The target was a cupin type-2 domain-containing protein from Rhodobacterales.

Target sequence: MMIMQPGSKSSLRHWHETEDEFVMVTQGELVLVTDERETTVRPGDCATFAAGDTNGHHLINRSQTEARFLVVGTKVEKDVCTYSDVDLRVEINGENDRFTRKDGTDLK

Starting minibinder sequence: MRLIGPNGVKVTKLVVEARRNPRDPDRLIVELELTITLLEDGRTLTLYTDEEDMSREEYEEYIRLLREDFPNVEVEEVFINQ

Computed backbone of the complex, before any changes:
Amino acid sequence: MMIMQPGSKSSLRHWHETEDEFVMVTQGELVLVTDERETTVRPGDCATFAAGDTNGHHLINRSQTEARFLVVGTKVEKDVCTYSDVDLRVEINGENDRFTRKDGTDLK
Amino acid sequence: MRLIGPNGVKVTKLVVEARRNPRDPDRLIVELELTITLLEDGRTLTLYTDEEDMSREEYEEYIRLLREDFPNVEVEEVFINQ
Repeated sequence: MMIMQPGSKSSLRHWHETEDEFVMVTQGELVLVTDERETTVRPGDCATFAAGDTNGHHLINRSQTEARFLVVGTKVEKDVCTYSDVDLRVEINGENDRFTRKDGTDLK
Repeated sequence: MRLIGPNGVKVTKLVVEARRNPRDPDRLIVELELTITLLEDGRTLTLYTDEEDMSREEYEEYIRLLREDFPNVEVEEVFINQ
């Protein structure tokens, strides 16, 4: 469960190549930020993010109260997470994470 | 991306698995198993959060918040290798 104080962001905005991701708001009010829009989401609202959908996402608490959501996904051994707003991606292989630029070159 | 309103998903099961952190025995590694039904097409999915490292106090608060946010769903706690 993600517990979000006013003004916080859930993560860098991102998408997954292999993992399907599901979020469910459980308390409070959040803003779901995607490439093309911002959508207000409330308790019981859900969003799904299919593997390979390059529309990056994160959540922002722009309210004055605590908000909460669940983030769940399919268990996968290997994945790539790409960050929409920075030149960063991560290759995930079990517990091993390899951070690279989006063209695959290592960070120096 | 797909948005689903509050009447499109039913949570049917919550299972919290906790195990002692092998690097810090005063902490727990915790995973939530979430079972949902998508009411549009009747599919049932079982989904898992990432494992989270937390103190026992944080764990107790986590359970309290799950029960607060899902008052009509039983929250099952499973302790592994304490």

All structures and binding outcomes here were predicted by computation, and none was measured.

## Mutant 1: S55T

The S55T variant's predicted affinity stayed about level with the running best, which was still the starting design. Neither serine nor threonine at this position in the binder's fifth strand made steady contact with the target, so the extra methyl group had little to act on.

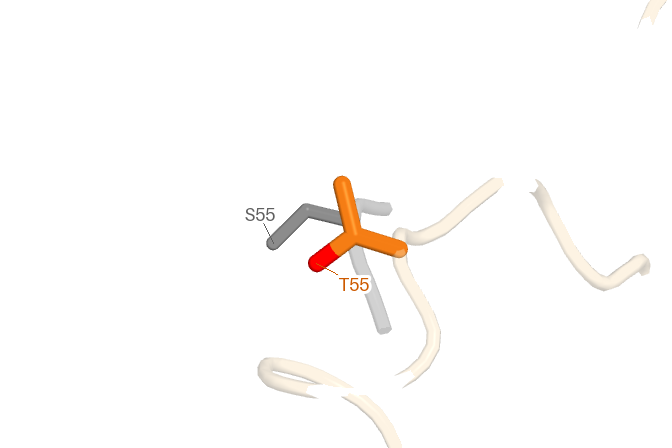
S55T, with no target residue near enough to draw; close-ups show the old side chain in gray, the new one in orange and target residues in blue. Throughout, dashed lines are the polar contacts of just the one model drawn; the text goes by what most predictions agree on, which may be fewer bonds.

## Mutant 2: L47K/D69E

There was reason to expect that L47K/D69E made binding much weaker. L47, in the binder's fourth strand, had rested against target F22 and V72, while helical D69 hydrogen-bonded to target T26 and formed a salt bridge with target R68. The mutant could not be placed on the target with confidence. Putting a charge on a hydrophobic patch was a plausible cause, though the longer acid at 69 may also have contributed.

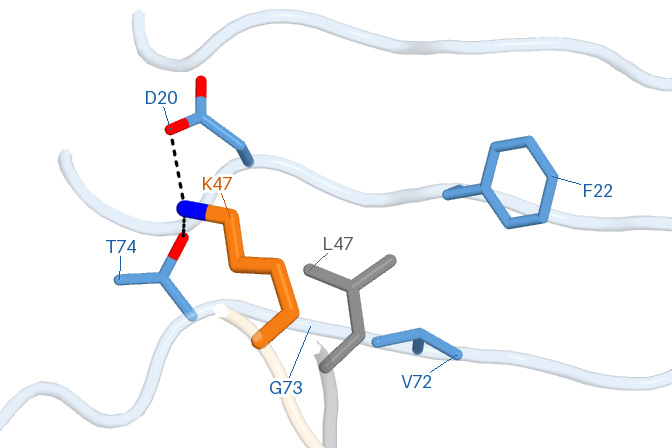
L47K beside target F22, V72, G73 and T74.

## Mutant 3: E52W

With E52W, predicted binding suffered. The glutamate, in the fifth strand, had only grazed target M1, and tryptophan found no steady partner. Binder Y48 also lost its packing against target K75. The bulky ring may have disturbed its surroundings while offering nothing in return.

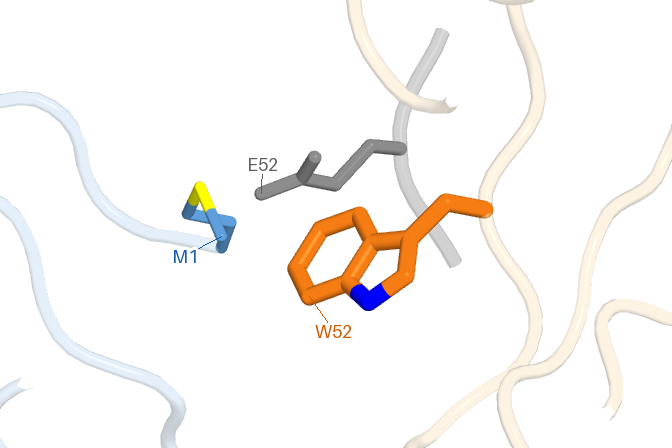
E52W near target M1.

## Mutant 4: L3F

The L3F variant's affinity probably stayed level with the running best. In the first strand, leucine had brushed several target residues, whereas phenylalanine settled against target V41 and D45. Meanwhile binder P6 left target G44, and binder E31 and Y48 let go of target K75. Gains and losses may have cancelled, and the starting design was kept.

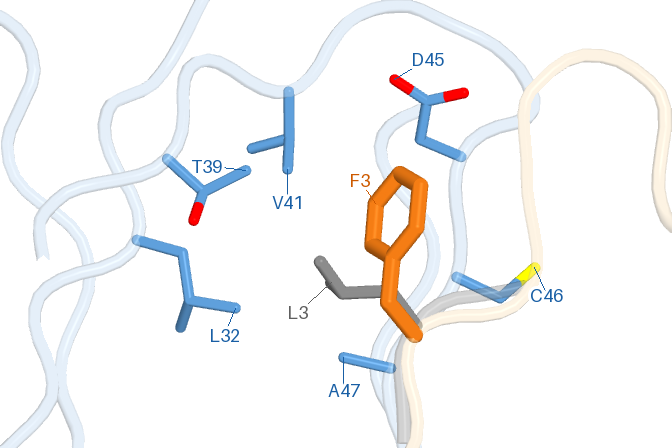
L3F among target L32, T39, V41, D45, C46 and A47.

## Mutant 5: L3E/Y62F

L3E/Y62F was expected to make binding far weaker. Binder E3 lay against target L32 and formed a salt bridge with target R37, and helical F62 still touched target M1 as tyrosine had. However, the binder's own M1 lost target L32, and its P6 and Y48 lost their packing too. A carboxylate among largely nonpolar neighbours may have cost more than the salt bridge repaid, but the missing tyrosine hydroxyl could not be excluded.

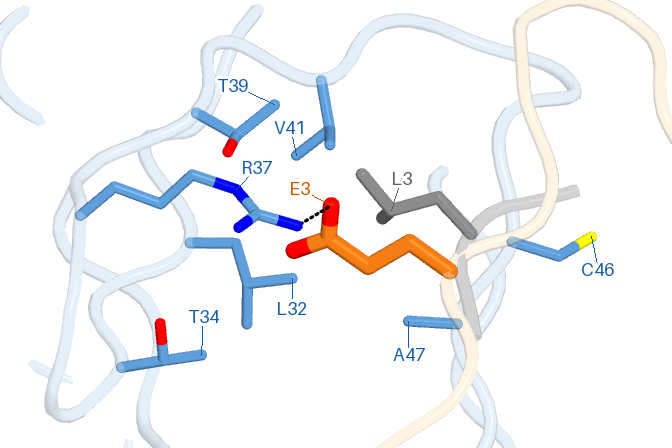
L3E with target L32, T34, R37, T39 and V41.

## Mutant 6: I36F/T37I

For I36F/T37I, predicted binding improved, and this became the running best. Both changes lay in the third strand. F36 leaned on target F22 as isoleucine had, and position 37 made no steady target contact before or after. Binder D50 came close to target E19, an unpromising meeting of like charges. Aromatic packing or isoleucine's preference for strands might have helped, but the contacts did not settle it.

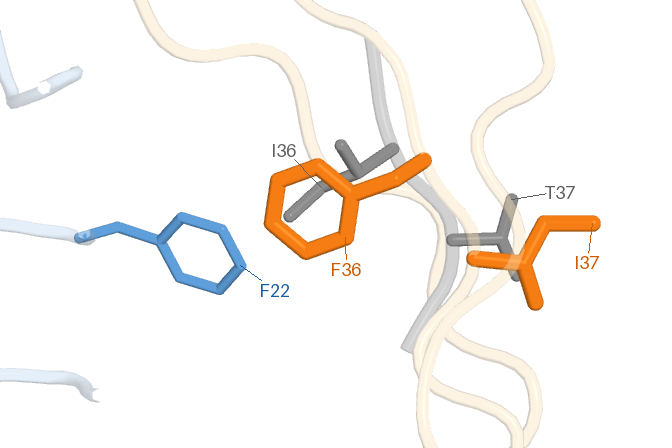
I36F/T37I with target F22.

## Mutant 7: T49S

The T49S variant's affinity probably rose above the running best, and the change was carried forward. This loop residue only skimmed target V71 and V72 in either form, but binder L34 gained packing against target F22. Removing the methyl group may have let the nearby strands sit more comfortably on the hydrophobic patch.

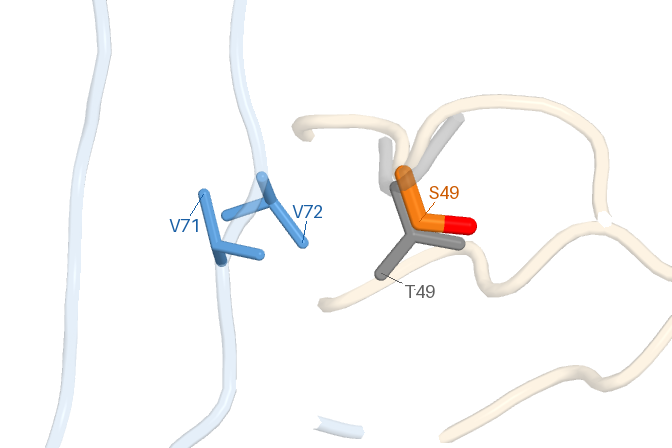
T49S beside target V71 and V72.

## Mutant 8: Y48R/L65E

There was reason to expect much weaker binding from Y48R/L65E. Binder Y48 had paired its backbone with target G73 and laid its ring against target K75. Arginine did neither, and neighbouring L47 lost contact with G73. On the helix, E65 still met target M1 and I3, now bringing a charge to these nonpolar residues, but no longer packed against target R68. Either change could have done the damage, which a new salt bridge from binder E51 to target K75 did not offset.

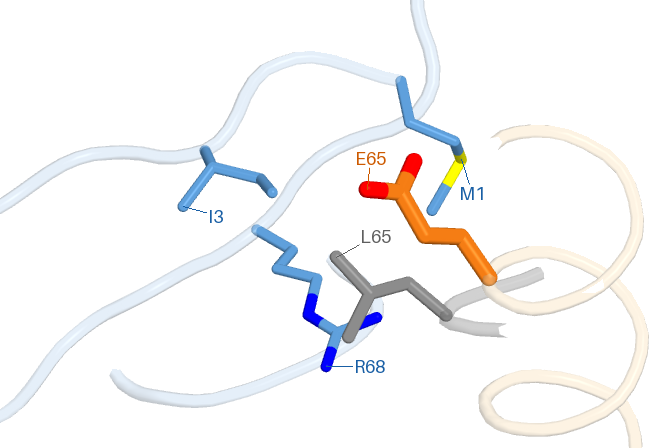
L65E with target M1, I3 and R68.

## Mutant 9: L3Y/D69W/F70T

With L3Y/D69W/F70T, predicted binding suffered badly, and the binder shifted on the target. Binder F70 had covered target M24, T26 and L70, whereas threonine held nothing steadily. W69 gave up the aspartate's polar links to target T26 and R68 and lay against target M24, P43 and G44. Position 3 moved from target T39 to C46, A47 and T48, while binder M1 lost target T34, F49 and D53. The new contacts seemed a poor trade for the original anchors.

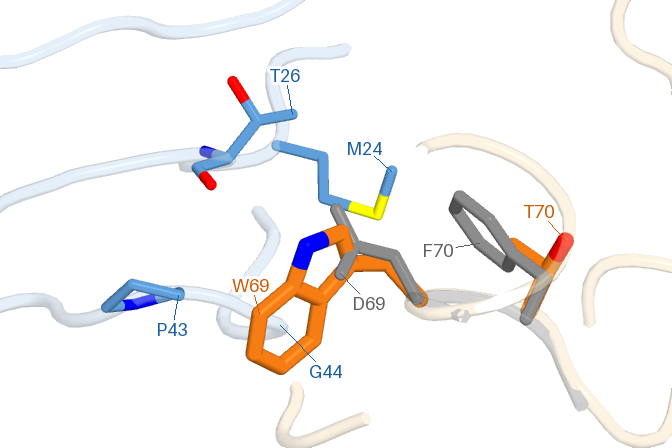
D69W/F70T with target M24, T26, P43 and G44, the old binder laid onto the new pose.

## Mutant 10: R2W/E31F/E68D

The R2W/E31F/E68D variant's predicted affinity sank far below the running best. Binder W2 kept the backbone pairing with target T48 and added packing there. But F31 could not replace the salt bridge to target K75, and the shorter D68 no longer reached target R68. Binder L47 and Y48 also came away from target G73. Since L3F had shed the K75 salt bridge harmlessly, that loss alone seemed unlikely to explain the drop.

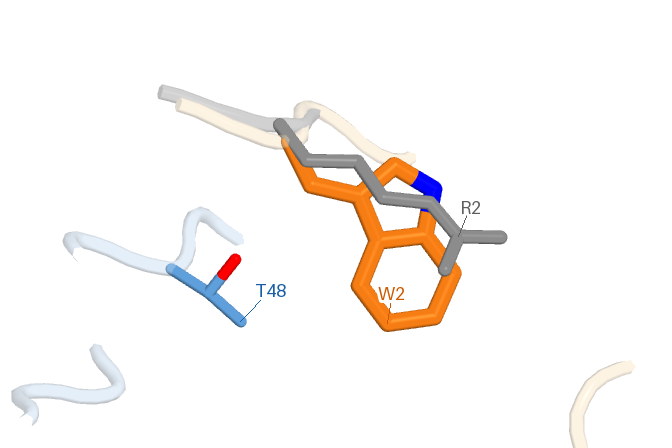
R2W beside target T48.

## Mutant 11: L14G/L47A/L66F

L14G/L47A/L66F was expected to make binding weaker. Binder A47 still touched target V72 and G73 but no longer reached F22, which binder L34 also lost. Glycine in the second strand removed a faint contact with target L70 and may have loosened the sheet. Helical F66 kept target M1 and added target L70, apparently too little to compensate.

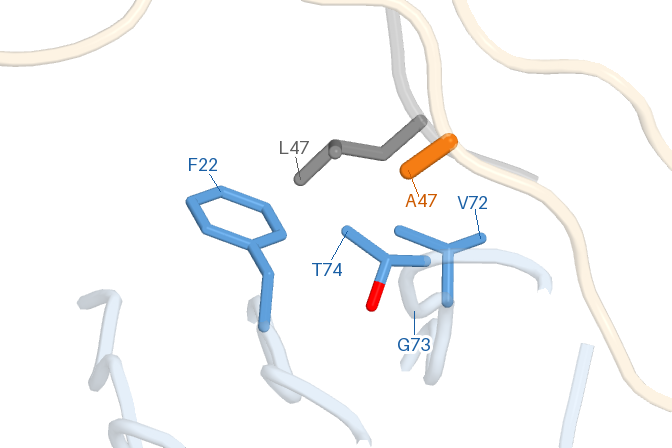
L47A with target F22, V72, G73 and T74.

## Mutant 12: G5P/K10E/D41E

For G5P/K10E/D41E, predicted binding improved, and all three changes entered the running best. Loop position 5 still only grazed target G44 and D45, and neither strand position 10 nor loop position 41 held the target steadily. The new contacts lay elsewhere, with binder V9 against target F22 and binder L34 against target L70. Proline may have stiffened the loop in a useful shape, but no change could be credited individually.

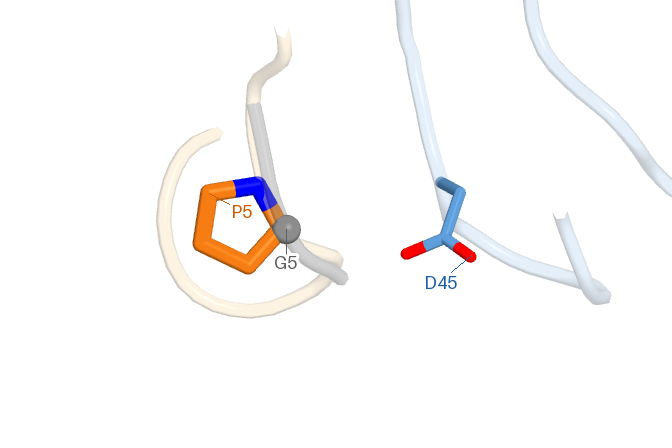
G5P near target D45.

## Mutant 13: S49T/L65K/E68I

The S49T/L65K/E68I variant's affinity probably fell below the running best. Binder K65 gave up leucine's packing with target M1 and I3, gaining a salt bridge to target E66 but sitting beside the positive target R68. Isoleucine at binder 68 removed an acidic partner of that same arginine. Restoring threonine at 49 undid an earlier gain, and binder L47 lost target F22, so each change was a plausible contributor.

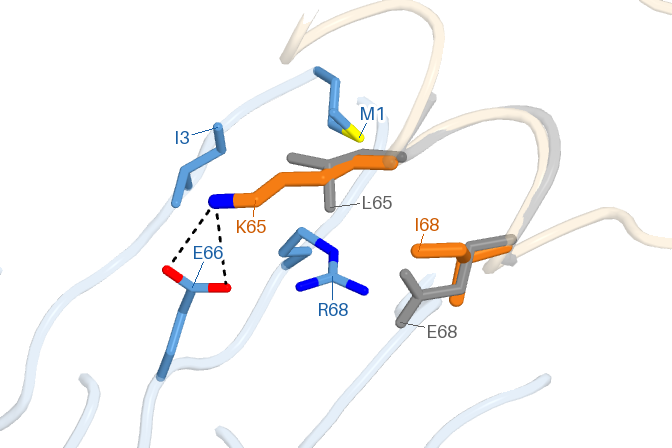
L65K/E68I with target M1, I3, E66 and R68.

## Mutant 14: P6K/F36P/D50P

There was reason to expect that P6K/F36P/D50P weakened binding. Binder K6 stayed against target G44 and added a backbone hydrogen bond to target D45, P36 still touched target F22, and P50 removed the like-charge approach to target E19. Yet binder M1 lost target L32, and binder L34 lost target L70. Proline lacks a backbone amide hydrogen and may have distorted the third strand or the loop at 50.

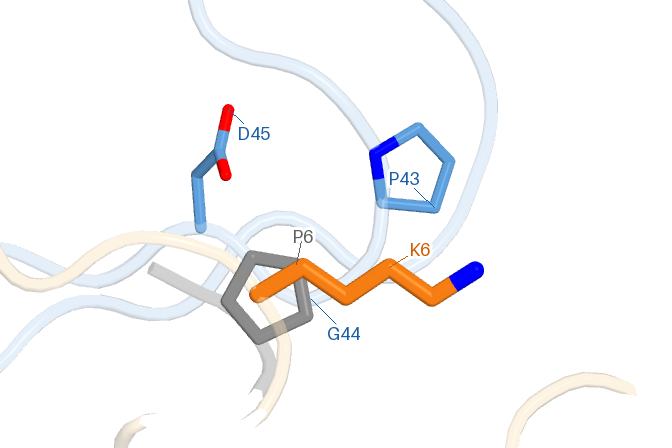
P6K beside target P43, G44 and D45.

## Mutant 15: I4F/E31Q/L34N

With I4F/E31Q/L34N, predicted binding suffered. Binder F4 kept its backbone pairing with target C46 and added packing against target C46 and T48, while neutral Q31 lost the salt bridge to target K75. In the third strand, L34 had spanned target F22, L70 and V72, but asparagine retained only V72. A polar amide on that greasy surface was a likely liability, though it was not tested alone.

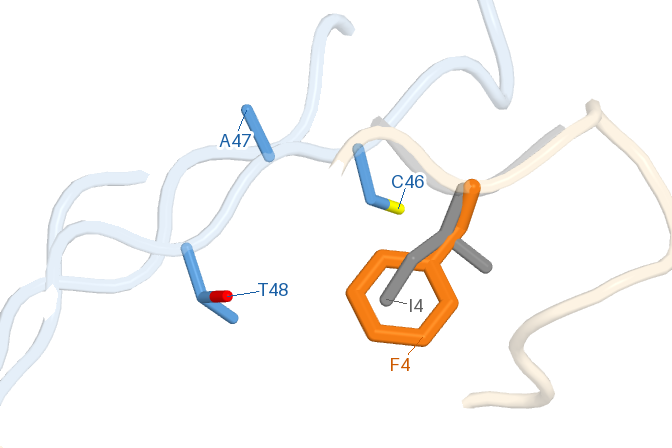
I4F with target C46, A47 and T48.

## Mutant 16: I4V/V11I

The I4V/V11I variant's predicted affinity dropped below the running best. Binder V4 preserved the backbone pairing with target C46 and also packed against it, and I11, in the second strand, met target M24 as valine had. Binder Y62 even gained a hydrogen bond to the backbone of target M1. The contacts did not explain the decline.

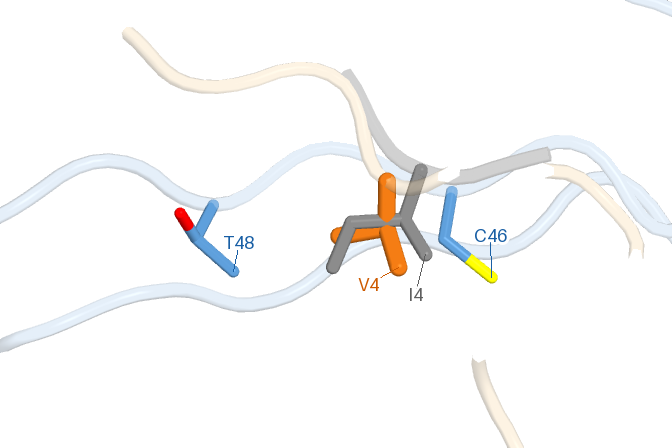
I4V beside target C46 and T48.

## Mutant 17: L47I

L47I was expected to make binding much weaker. Binder L47 had touched target F22, V72, G73 and T74, and isoleucine kept only F22 and V72. Binder Y48 lost its backbone bond to target G73, binder V9 left target F22, and binder L34 left target V72. Branching next to the backbone probably upset the strand pairing. Together with the lysine and alanine mutants, this suggested that the site needed leucine's shape as well as its hydrophobicity.

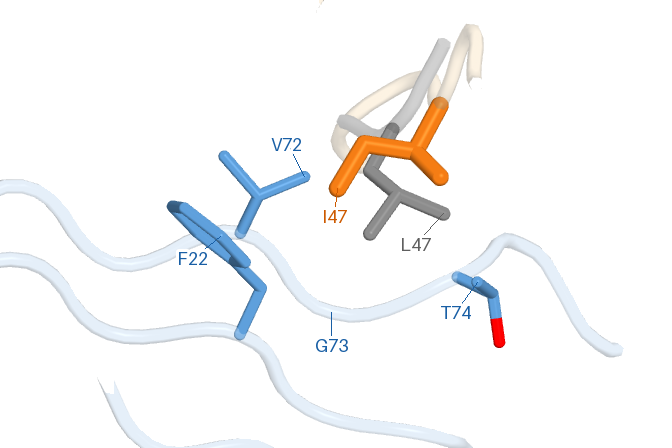
L47I with target F22, V72, G73 and T74.

## Mutant 18: F36V

On F36V, predicted binding was essentially unaffected, and the running best was kept. Valine made no steady target contact, and binder V9 also lost target F22. The ring at 36 therefore seemed dispensable in this background, which cautioned against crediting it for the earlier I36F/T37I gain.

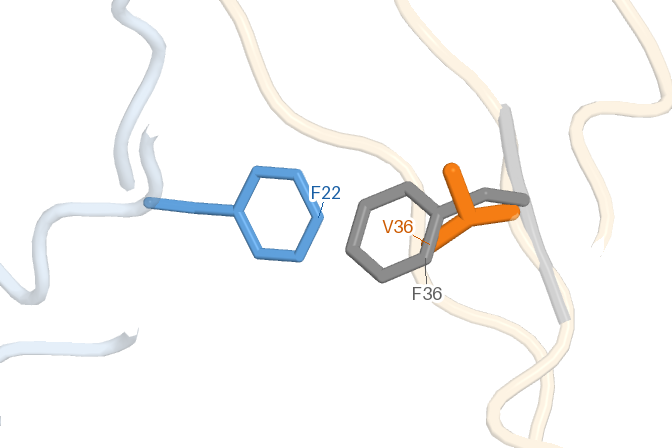
F36V near target F22.

## The best design and what the target wants

The best design carried G5P/K10E/I36F/T37I/D41E/T49S. It was predicted to bind far better than the start, with a confidently modelled interface.

Final sequence: MRLIPPNGVEVTKLVVEARRNPRDPDRLIVELELTFILLEEGRTLTLYSDEEDMSREEYEEYIRLLREDFPNVEVEEVFINQ

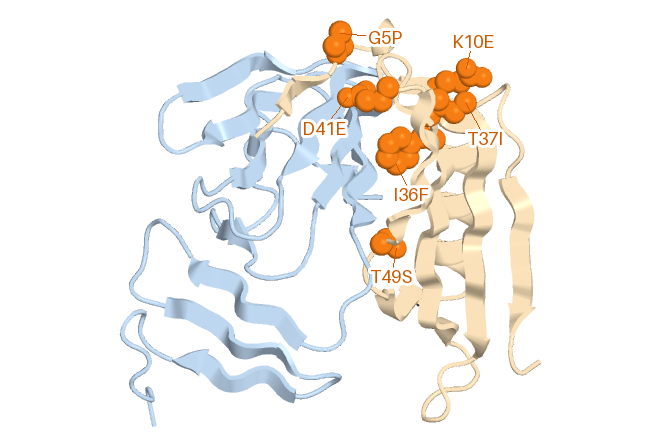
The final complex, with the target pale blue, the binder pale orange and side chains that differ from the start as orange spheres.

The predictions favored a binder that paired with the target's strands in two places: binder R2 and I4 with target T48 and C46, and binder Y48 with target G73. Mutants that lost the G73 bond fared very poorly. Between these edges, the target's F22, M24, L70 and V72 called for nonpolar side chains, supplied by binder V9, V11, L32, L34, L47 and F70. Leucine at 47 had the clearest support, whereas position 36 tolerated valine. Binder M1 added an anchor against target L32, T34 and F49.

On the binder's helix, the predictions favored Y62, L65 and L66 against target M1, with acidic E68 and D69 facing target R68, although these positions were only changed in combinations. The salt bridge from binder E31 to target K75 looked less essential.

The gains came from changes that left these anchors in place, including serine over threonine at 49, and were often accompanied by added packing from neighbouring residues. The predictions argued against charged or polar groups on the hydrophobic surfaces, early branching at 47 and tryptophan at 52, and more tentatively against glycine or proline within the binder's strands.